# Shaping a nanobody against a minor capsid protein

The nanobody covers a surface of the minor capsid protein made of several strands, a neighbouring helix and nearby loops. Hydrophobic side chains lie among charged and polar ones there, and exposed backbone offers hydrogen bonds. Every structure and binding outcome described here is computed rather than measured.

Target sequence: MRYNKRVSFSKETKGSYNPKTSKYDVKEQVYNEVPCNISPLSPQRTNLEYGDVTKDINVIRLNGYFEPQVTHAYIKGVKHIITKRIDYEHDTVFYAEEVK

Starting nanobody: QVQLQESGGGLVQPGGSLRLSCAASGFTISDAVMSWVRQAPGEGREWVSSIAPFGDAPFYAKSVKGRFTIARDNVKNTLYLLMDSLKSDDTAVYYCAKATFLRTLDADSWGQGTQVTVSS

A model of the two together, with the target as the first chain:
């Protein structure tokens, strides 16, 4: 397994109410340029699991356990939402879907 | 063992509102994609809404966007669907689903469903 790709993560959480915008602010923590392996979910697997082959799903494998809790991943600057996290004994794997 | 139990369905007039609930056990709902899927009589299933794990980002089908709200109570381990401005086309059995992916009919587990009937 080669970990020659880089992914950035963020944790977005709802912040304090902002009366000027009548919205809640977003708090964000960032973890930049984490070494990883990135593989696309195969078109056949995507079609079976999603019923729509147009979805861009990435499997992100880290070389080791990733302690922080995160909500989004950025691959080549493209924002993805994390839909699954798997913590194996020695590594963490994320499934991430591109946000459109 | 994963279990999902929907409730809150019923008969409502057009323009009315309902709140559906889905009590979950056997897993932590904040760790999974949770979805609502509906099936009208004689039709296939239609994805309605999903909520992302971890940060609770919501997603909606075009047919319900602006009228329905998905929400999750992590303390009660309960998923909600708040339905406003109901139309006759919203008549269906509504299913709660535990899923891995957003906006899909593929699910790990399903509830038994709750009937929503919108009649003039």
């Amino acid at each position: 397994m080669r970990y020659n790709k880089r992914v950035s993560f963020s944790k977005e959480t709802k912040g304090s109410y902002n009366p000027k915008t009548s919205k809640y602010d977003v708090k964000e923590q960032v973890y930049n340029e984490v070494p990883c392996n990135i593989s696309p979910l195969s078109p056949q697997r995507t079609n079976l699991e999603y019923g729509d082959v147009t979805k861009d799903i990435n499997v992100i494998r880290l070389n080791g356990y990733f302690e922080p809790q995160v909500t989004h991943a950025y691959i080549k600057g493209v924002k993805h939402i994390i839909t699954k996290r798997i913590d194996y004994e020695h590594d963490t794997v994320f499934y991430a879907e591109e946000v459109k | 063992q994963v279990q999902l139990q929907e409730s809150g369905g019923g008969l409502v007039q057009p323009g009315g509102s309902l709140r559906l609930s889905c009590a979950a056990s056997g897993f932590t709902i904040s760790d999974a994609v949770m979805s609502w899927v509906r099936q009208a009589p004689g039709e296939g299933r239609e994805w309605v809404s999903s909520i992302a794990p971890f940060g609770d980002a919501p997603f909606y089908a075009k047919s319900v966007k602006g009228r329905f709200t998905i929400a999750r109570d992590n303390v009660k381990n309960t998923l909600y669907l708040l339905m406003d401005s109901l139309k006759s086309d919203d008549t269906a059995v509504y299913y709660c689903a535990k899923a891995t992916f957003l906006r899909t009919l593929d699910a790990d587990s399903w509830g038994q469903g709750t009937q929503v009937t919108v009649s003039s």

Residues are numbered sequentially along each chain, not by an antibody scheme. At the start, the binder's Val33 in CDR1 and Pro53, Phe54 and Phe59 in CDR2 lie along the target's Ile81 to Arg85 stretch. CDR3 hydrogen-bonds through its backbone and reaches from the strands to the target's helix at Glu49 and Tyr50. Each trial makes changes to the parent sequence, the best binder so far.

## Trial 1

Changing alanine 52 to glycine, proline 58 to alanine and threonine 104 to serine gives a variant that ranks lower than the parent sequence.

The binder's Thr104 rests against target Tyr50, and serine lacks its methyl group. The other changes remove little direct contact but may loosen CDR2. The variant cannot be placed reliably on the target, so both explanations are conjecture.

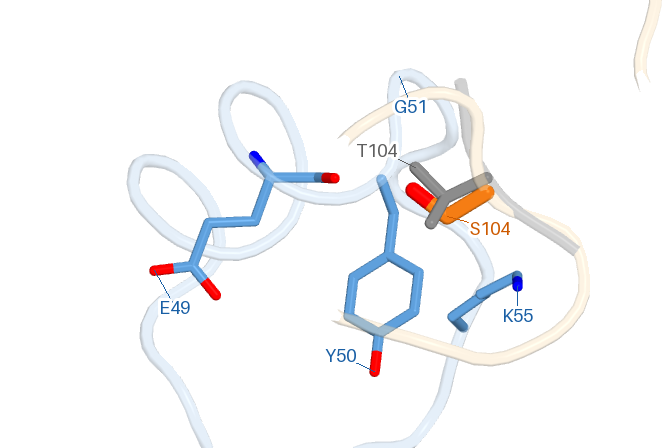
Threonine 104 to serine, overlaid on the parent's pose near target Glu49 and Tyr50, with the old side chain gray, the new one orange and target residues blue. Here and below, any dashes link polar atoms that lie close in one sampled model; only those that persist from model to model count as bonds in the text.

## Trial 2

With phenylalanine 54 to tryptophan, glycine 55 to threonine, phenylalanine 101 to tyrosine and threonine 104 to tyrosine, the nanobody is less likely to bind, by the model.

In the parent sequence, Phe54 meets target Ile82 and Arg85, while Phe101 sits among target Leu41, Ile57 and Tyr95. Every replacement adds bulk, and Tyr101 would bring a hydroxyl to a largely hydrophobic patch. Crowding is plausible, though no dependable pose shows it.

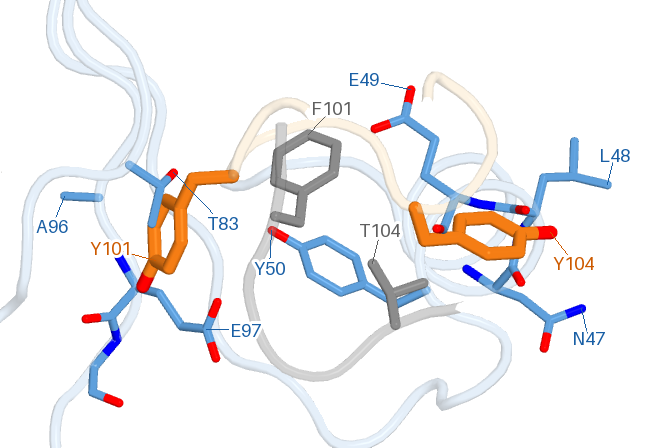
Phenylalanine 101 to tyrosine and threonine 104 to tyrosine, overlaid on the parent's pose with target Glu49, Tyr50 and Glu97.

## Trial 3

This trial combines isoleucine 29 to phenylalanine, proline 53 to alanine, glycine 55 to serine and proline 58 to alanine. It ranks lower.

The binder's Pro53 lies against target Thr83, whereas its Ile29 and Pro58 have no lasting contact. Proline restricts the backbone, so losing two could make CDR2 costlier to order on binding. The new contacts are too uncertain to read.

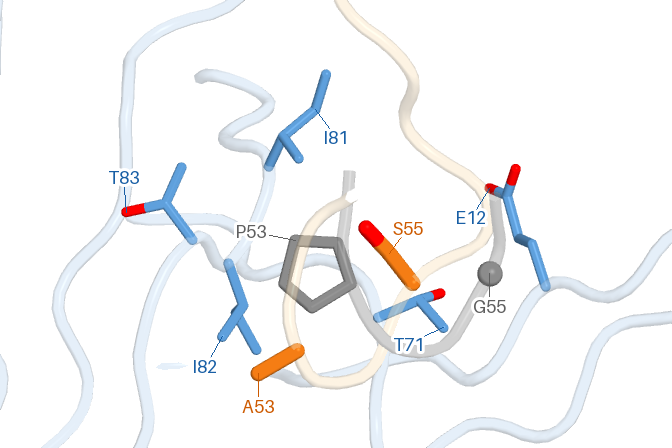
Proline 53 to alanine and glycine 55 to serine, beside target Glu12, Thr71 and Thr83.

## Trial 4

Glycine 55 to tyrosine, together with aspartate 106 to methionine, leaves the ranking about the same, and the parent sequence is kept.

The binder's Gly55 only grazes target Glu12 and Thr71; tyrosine lies against both and reaches target His72. Met106 meets target Glu49, as the aspartate does. There is evidently room for a ring at position 55, but the contacts do not explain why filling it brings no gain.

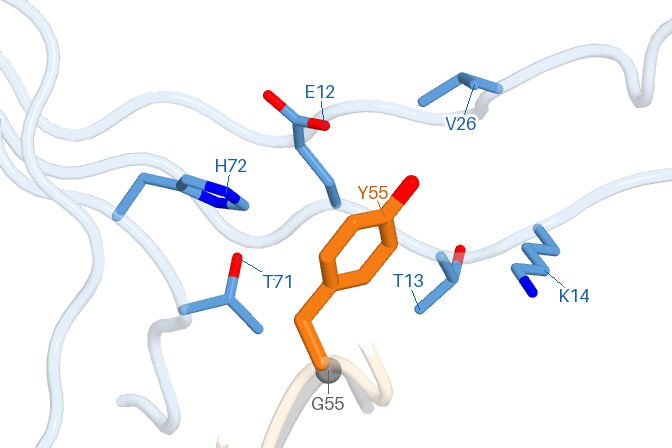
Glycine 55 to tyrosine, with target Glu12, Thr71 and His72.

## Trial 5

After phenylalanine 54 to glutamine and phenylalanine 101 to tryptophan, the nanobody is predicted to bind more weakly.

Glutamine gives up the flat ring that covers target Ile82 and Arg85, and tryptophan may be too large for the space by target Leu41, Ile57 and Tyr95. The model settles on no clear arrangement, and either change could be responsible.

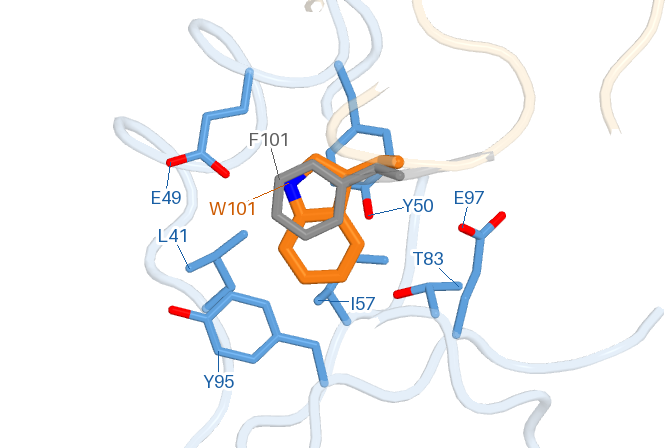
Phenylalanine 101 to tryptophan, overlaid on the parent's pose among target Leu41, Ile57 and Tyr95.

## Trial 6

Proline 53 to alanine, alanine 57 to serine and alanine 99 to serine come together in a variant that ranks lower.

Of the original residues, only Pro53 has a firm contact, with target Thr83; Ala57 just brushes target Ile81. The variant's placement is uncertain. Its overlap with trial 3 suggests that the proline is useful, although neither trial isolates it.

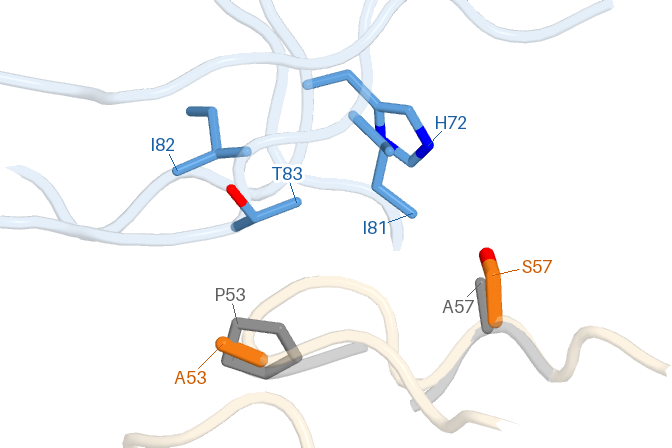
Proline 53 to alanine and alanine 57 to serine, overlaid on the parent's pose beside target Ile81 and Thr83.

## Trial 7

The changes are alanine 52 to glycine, proline 53 to lysine and leucine 102 to arginine. By the model, binding becomes less likely.

The binder's Pro53 and Leu102 both touch target Thr83, and Leu102 also forms a backbone hydrogen bond to target Glu97. Arginine could in principle pair with that glutamate, but no trustworthy pose emerges. Long, charged side chains may fit poorly around the target's Thr83.

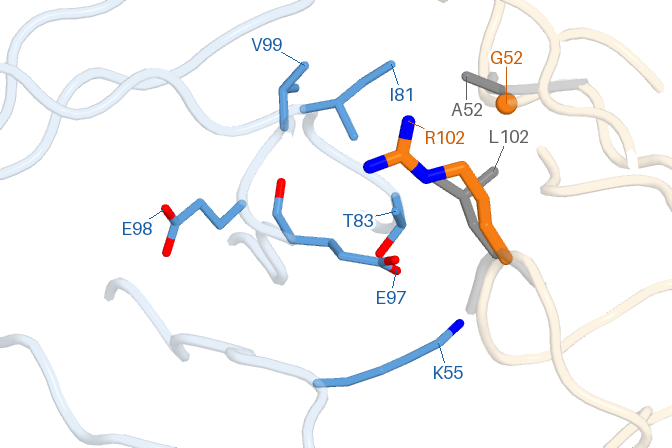
Leucine 102 to arginine and alanine 52 to glycine, overlaid on the parent's pose with target Ile81, Thr83 and Glu97.

## Trial 8

With glycine 55 to serine and alanine 57 to threonine, the design ranks far higher and becomes the parent sequence.

Two glancing contacts become steady ones: Ser55 settles against target Thr71, and Thr57 against target Ile81. Slightly larger side chains probably close small gaps, with threonine's methyl group suiting the isoleucine. The credit belongs to the pair, and Ser55 in the different company of trial 3 is not enough.

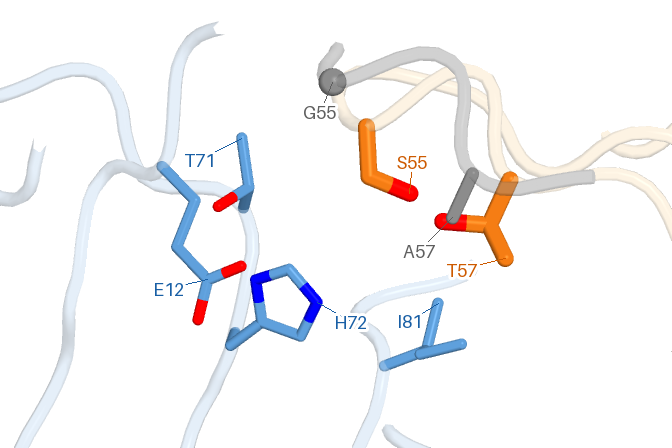
Glycine 55 to serine and alanine 57 to threonine, with target Thr71 and Ile81.

## Trial 9

Next come aspartate 31 to asparagine, phenylalanine 54 to tyrosine, leucine 102 to threonine and aspartate 106 to leucine. The variant is predicted to bind more tightly, and all four changes are carried forward.

Tyr54 keeps the ring's contacts and adds a hydrogen bond to the backbone of target Arg85. Thr102 gives up leucine's contact with target Thr83, but gains a further hydrogen bond to target Glu97 and a backbone one to target Tyr50. Where Asp106 only skims target Gln44 in the parent sequence, Leu106 lies against the target's Leu48 and Glu49. Binder position 31 stays out of steady contact.

Elsewhere, the binder's Thr104 now hydrogen-bonds to target Glu49, and its Phe101 reaches target Glu49 and Glu97. Better polar pairing and the removal of a negative charge near the helix may both contribute.

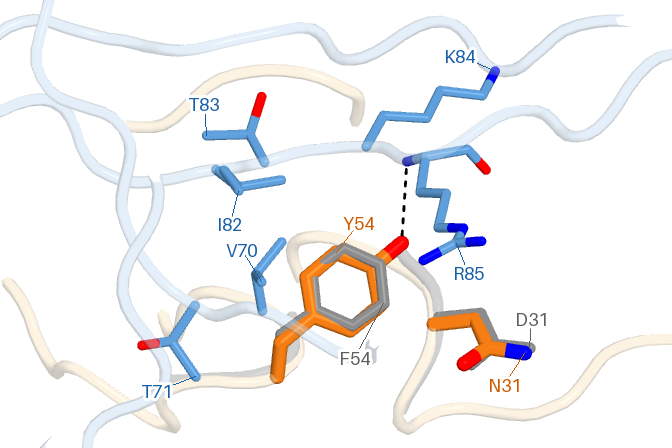
Phenylalanine 54 to tyrosine and aspartate 31 to asparagine, with target Thr71, Ile82, Lys84 and Arg85.

## Trial 10

Threonine 100 to leucine, threonine 102 to leucine and threonine 104 to serine make the nanobody less likely to bind, by the model.

Thr100 forms a backbone hydrogen bond to target Thr83 and touches target Lys84 and Tyr95; Leu100 meets target Tyr50 instead. Leu102 keeps a backbone bond to target Glu97 but has no hydroxyl to offer it. Ser104 loses the hydrogen bonds to target Glu49, and the unchanged Phe101 leaves target Glu49 and Tyr95. Together, the threonines appear to hold CDR3 in register.

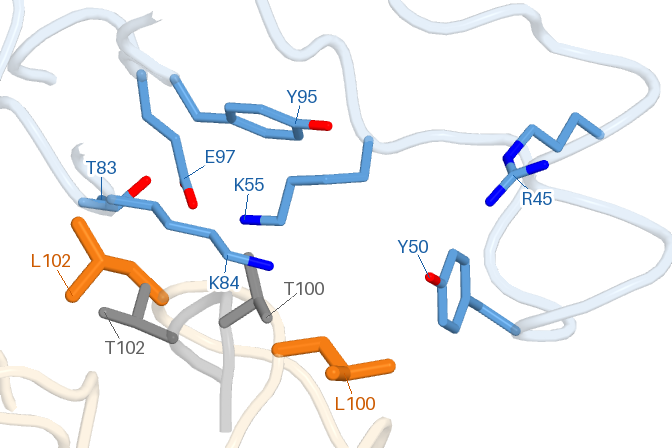
Threonine 102 to leucine and threonine 100 to leucine, among target Tyr50, Thr83, Tyr95 and Glu97.

## Trial 11

A variant with serine 55 to glycine, threonine 100 to tyrosine and arginine 103 to threonine ranks far lower.

Glycine removes the side chain that meets target Thr71, and tyrosine may not fit where Thr100 lies close to target Lys84 and Tyr95. Arg103 has only marginal contacts to lose. Without a credible pose for the variant, this reasoning rests on the parent's structure.

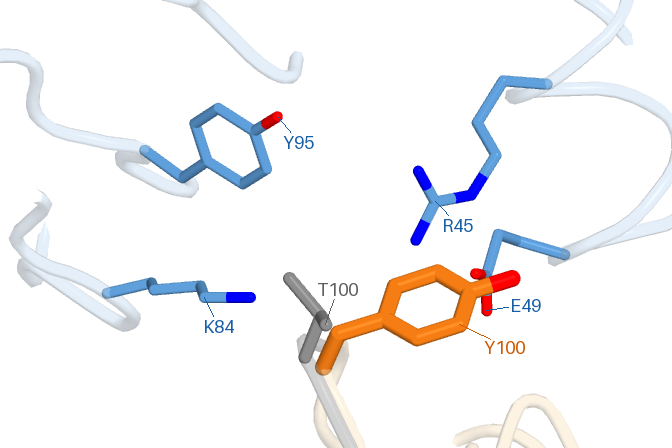
Threonine 100 to tyrosine, overlaid on the parent's pose near target Arg45, Lys84 and Tyr95.

## Trial 12

Tyrosine 54 to tryptophan is paired with phenylalanine 101 to lysine, and predicted binding is much weaker.

Tryptophan lacks the hydroxyl that can bond to the backbone of target Arg85. Lysine would bring a charge to the target's Leu41, Ile57 and Tyr95, where shedding its water is probably costly despite the nearby glutamates. Where the new side chains end up is unresolved.

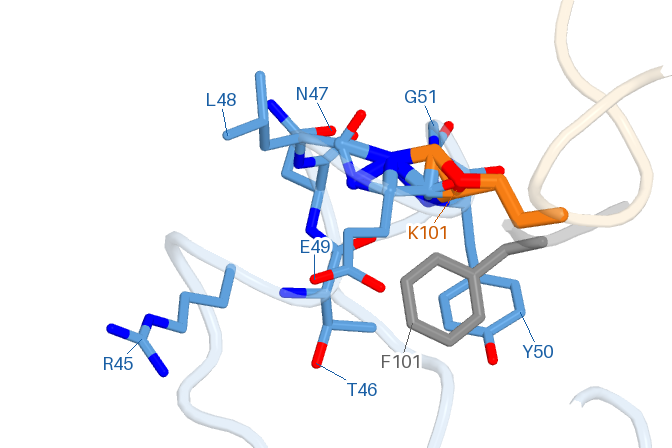
Phenylalanine 101 to lysine, with the target stretch from Arg45 to Gly51.

## Trial 13

Here the changes are tyrosine 54 to lysine, serine 55 to tyrosine, threonine 100 to glutamate and phenylalanine 101 to tyrosine. The model finds this variant far less likely to bind.

The ring against target Ile82 is gone, a longer, charged residue replaces the threonine beside target Tyr95, and a hydroxyl again faces the hydrophobic patch. Both loops may be disturbed, but no convincing complex is available to separate the effects.

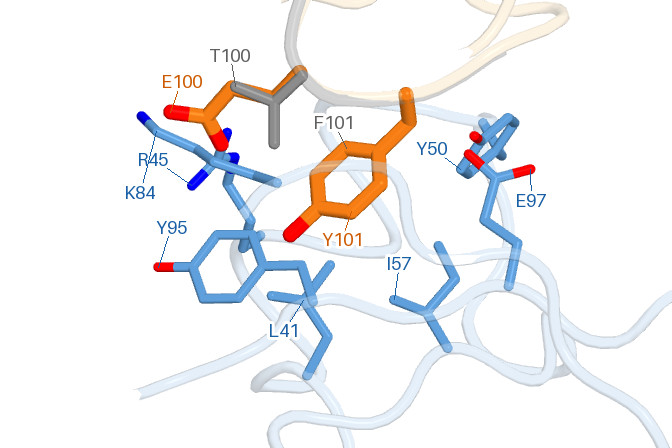
Phenylalanine 101 to tyrosine and threonine 100 to glutamate, overlaid on the parent's pose with target Leu41, Arg45, Ile57 and Tyr95.

## Trial 14

Combining serine 55 to asparagine, proline 58 to threonine, alanine 99 to threonine and threonine 102 to leucine gives a far lower ranking.

Asn55 still meets target Thr71, and binder positions 58 and 99 remain without stable contacts. Leu102 regains target Thr83 but loses the bond to target Tyr50 and the extra one to target Glu97. The binder also shifts, drawing Tyr54 off target Thr71 and Lys84, and Thr100 off target Tyr95. The lost hydrogen bonds, a looser CDR2 without its proline, or both may be the cause.

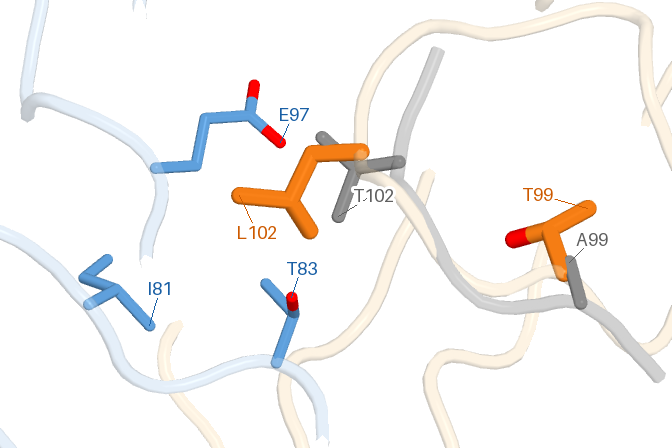
Threonine 102 to leucine and alanine 99 to threonine, with target Ile81, Thr83 and Glu97.

## Trial 15

Serine 55 to phenylalanine, alanine 99 to threonine and aspartate 108 to glutamate make binding more likely, by the model. This variant becomes the parent sequence.

Whereas Ser55 meets only target Thr71, Phe55 spreads across the target's Glu12, Thr13, Val26, Thr71 and His72. Thr99 has no lasting contact, Glu108 just reaches target Lys84, and Thr100 gains a hydrogen bond to target Arg45. In exchange, the binder's Ala52 and Thr57 leave target Ile81, and its Tyr54 leaves target Lys84.

The surface covered by the ring is a plausible source of the gain. However, the similar tyrosine in trial 4 brings no net benefit, so the missing hydroxyl or the surrounding sequence may matter.

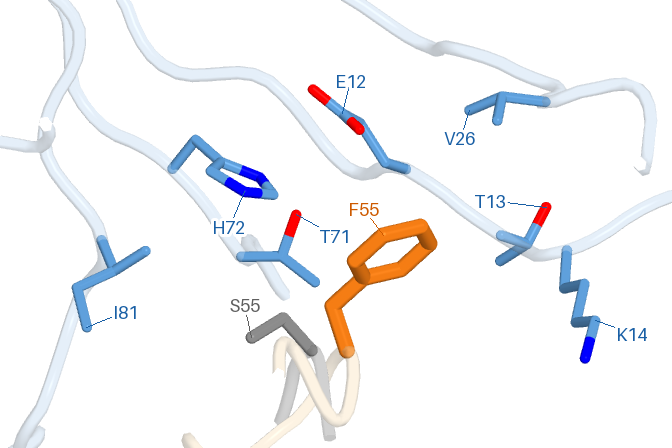
Serine 55 to phenylalanine, with target Glu12, Thr13, Val26, Thr71 and His72.

## Trial 16

Changing phenylalanine 55 to serine, threonine 102 to leucine and leucine 106 to aspartate yields a nanobody predicted to bind more weakly.

Ser55 makes only faint contact near target Thr71, Leu102 loses threonine's additional hydrogen bonds, and Asp106 lets go of target Leu48 and Glu49, perhaps through charge repulsion. Thr100 also loses its hold on target Arg45, Thr83 and Tyr95. Restored contacts of Tyr54 with target Lys84 and of Thr57 with target Ile81 apparently do not compensate.

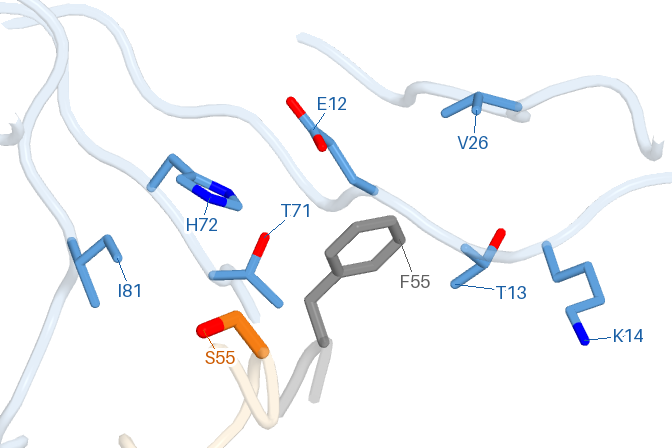
Phenylalanine 55 to serine, with target Val26, Thr71, His72 and Ile81.

## What this target wants from a binder

The best design comes from trial 15 and builds on trials 8 and 9. It ranks far higher than the start, though its predicted interface is only moderately confident.

Final sequence: QVQLQESGGGLVQPGGSLRLSCAASGFTISNAVMSWVRQAPGEGREWVSSIAPYFDTPFYAKSVKGRFTIARDNVKNTLYLLMDSLKSDDTAVYYCAKTTFTRTLLAESWGQGTQVTVSS

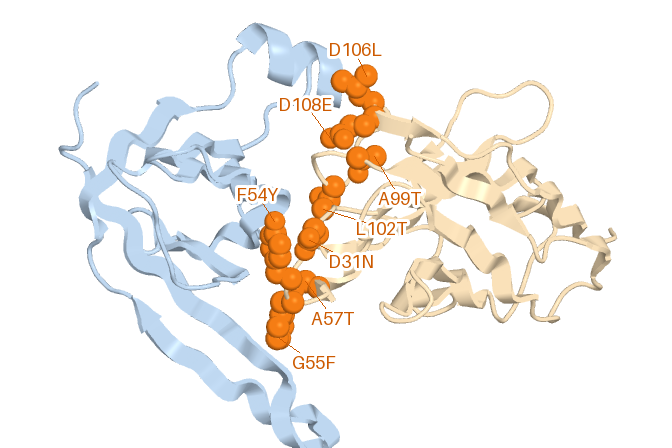
The whole final complex, with the target pale blue, the binder pale orange and side chains that differ from the start as orange spheres.

Because every trial combines changes, preferences at single positions are inferences. In CDR2, the predictions favor Pro53 beside Val33 on target Thr83, a tyrosine at 54 that covers target Ile82 and bonds to the backbone of target Arg85, and a phenylalanine at 55 across the target's Val26, Thr71 and His72. The binder's Phe59, never varied, covers target Ile81.

In CDR3, they favor compact, hydrogen-bonding threonines at 100, 102 and 104, facing target Arg45, Glu97 and Glu49 respectively. They also favor phenylalanine at 101 on the target's Leu41, Ile57 and Tyr95, and leucine at 106 against the helix.

The predictions disfavor variants that remove the CDR2 prolines, put tryptophan or a flexible polar residue at 54, enlarge Thr100, or make position 101 bigger or more polar. Overall, they point to hydrophobic side chains sized to their patches, with hydroxyl groups where the target offers a hydrogen-bond partner.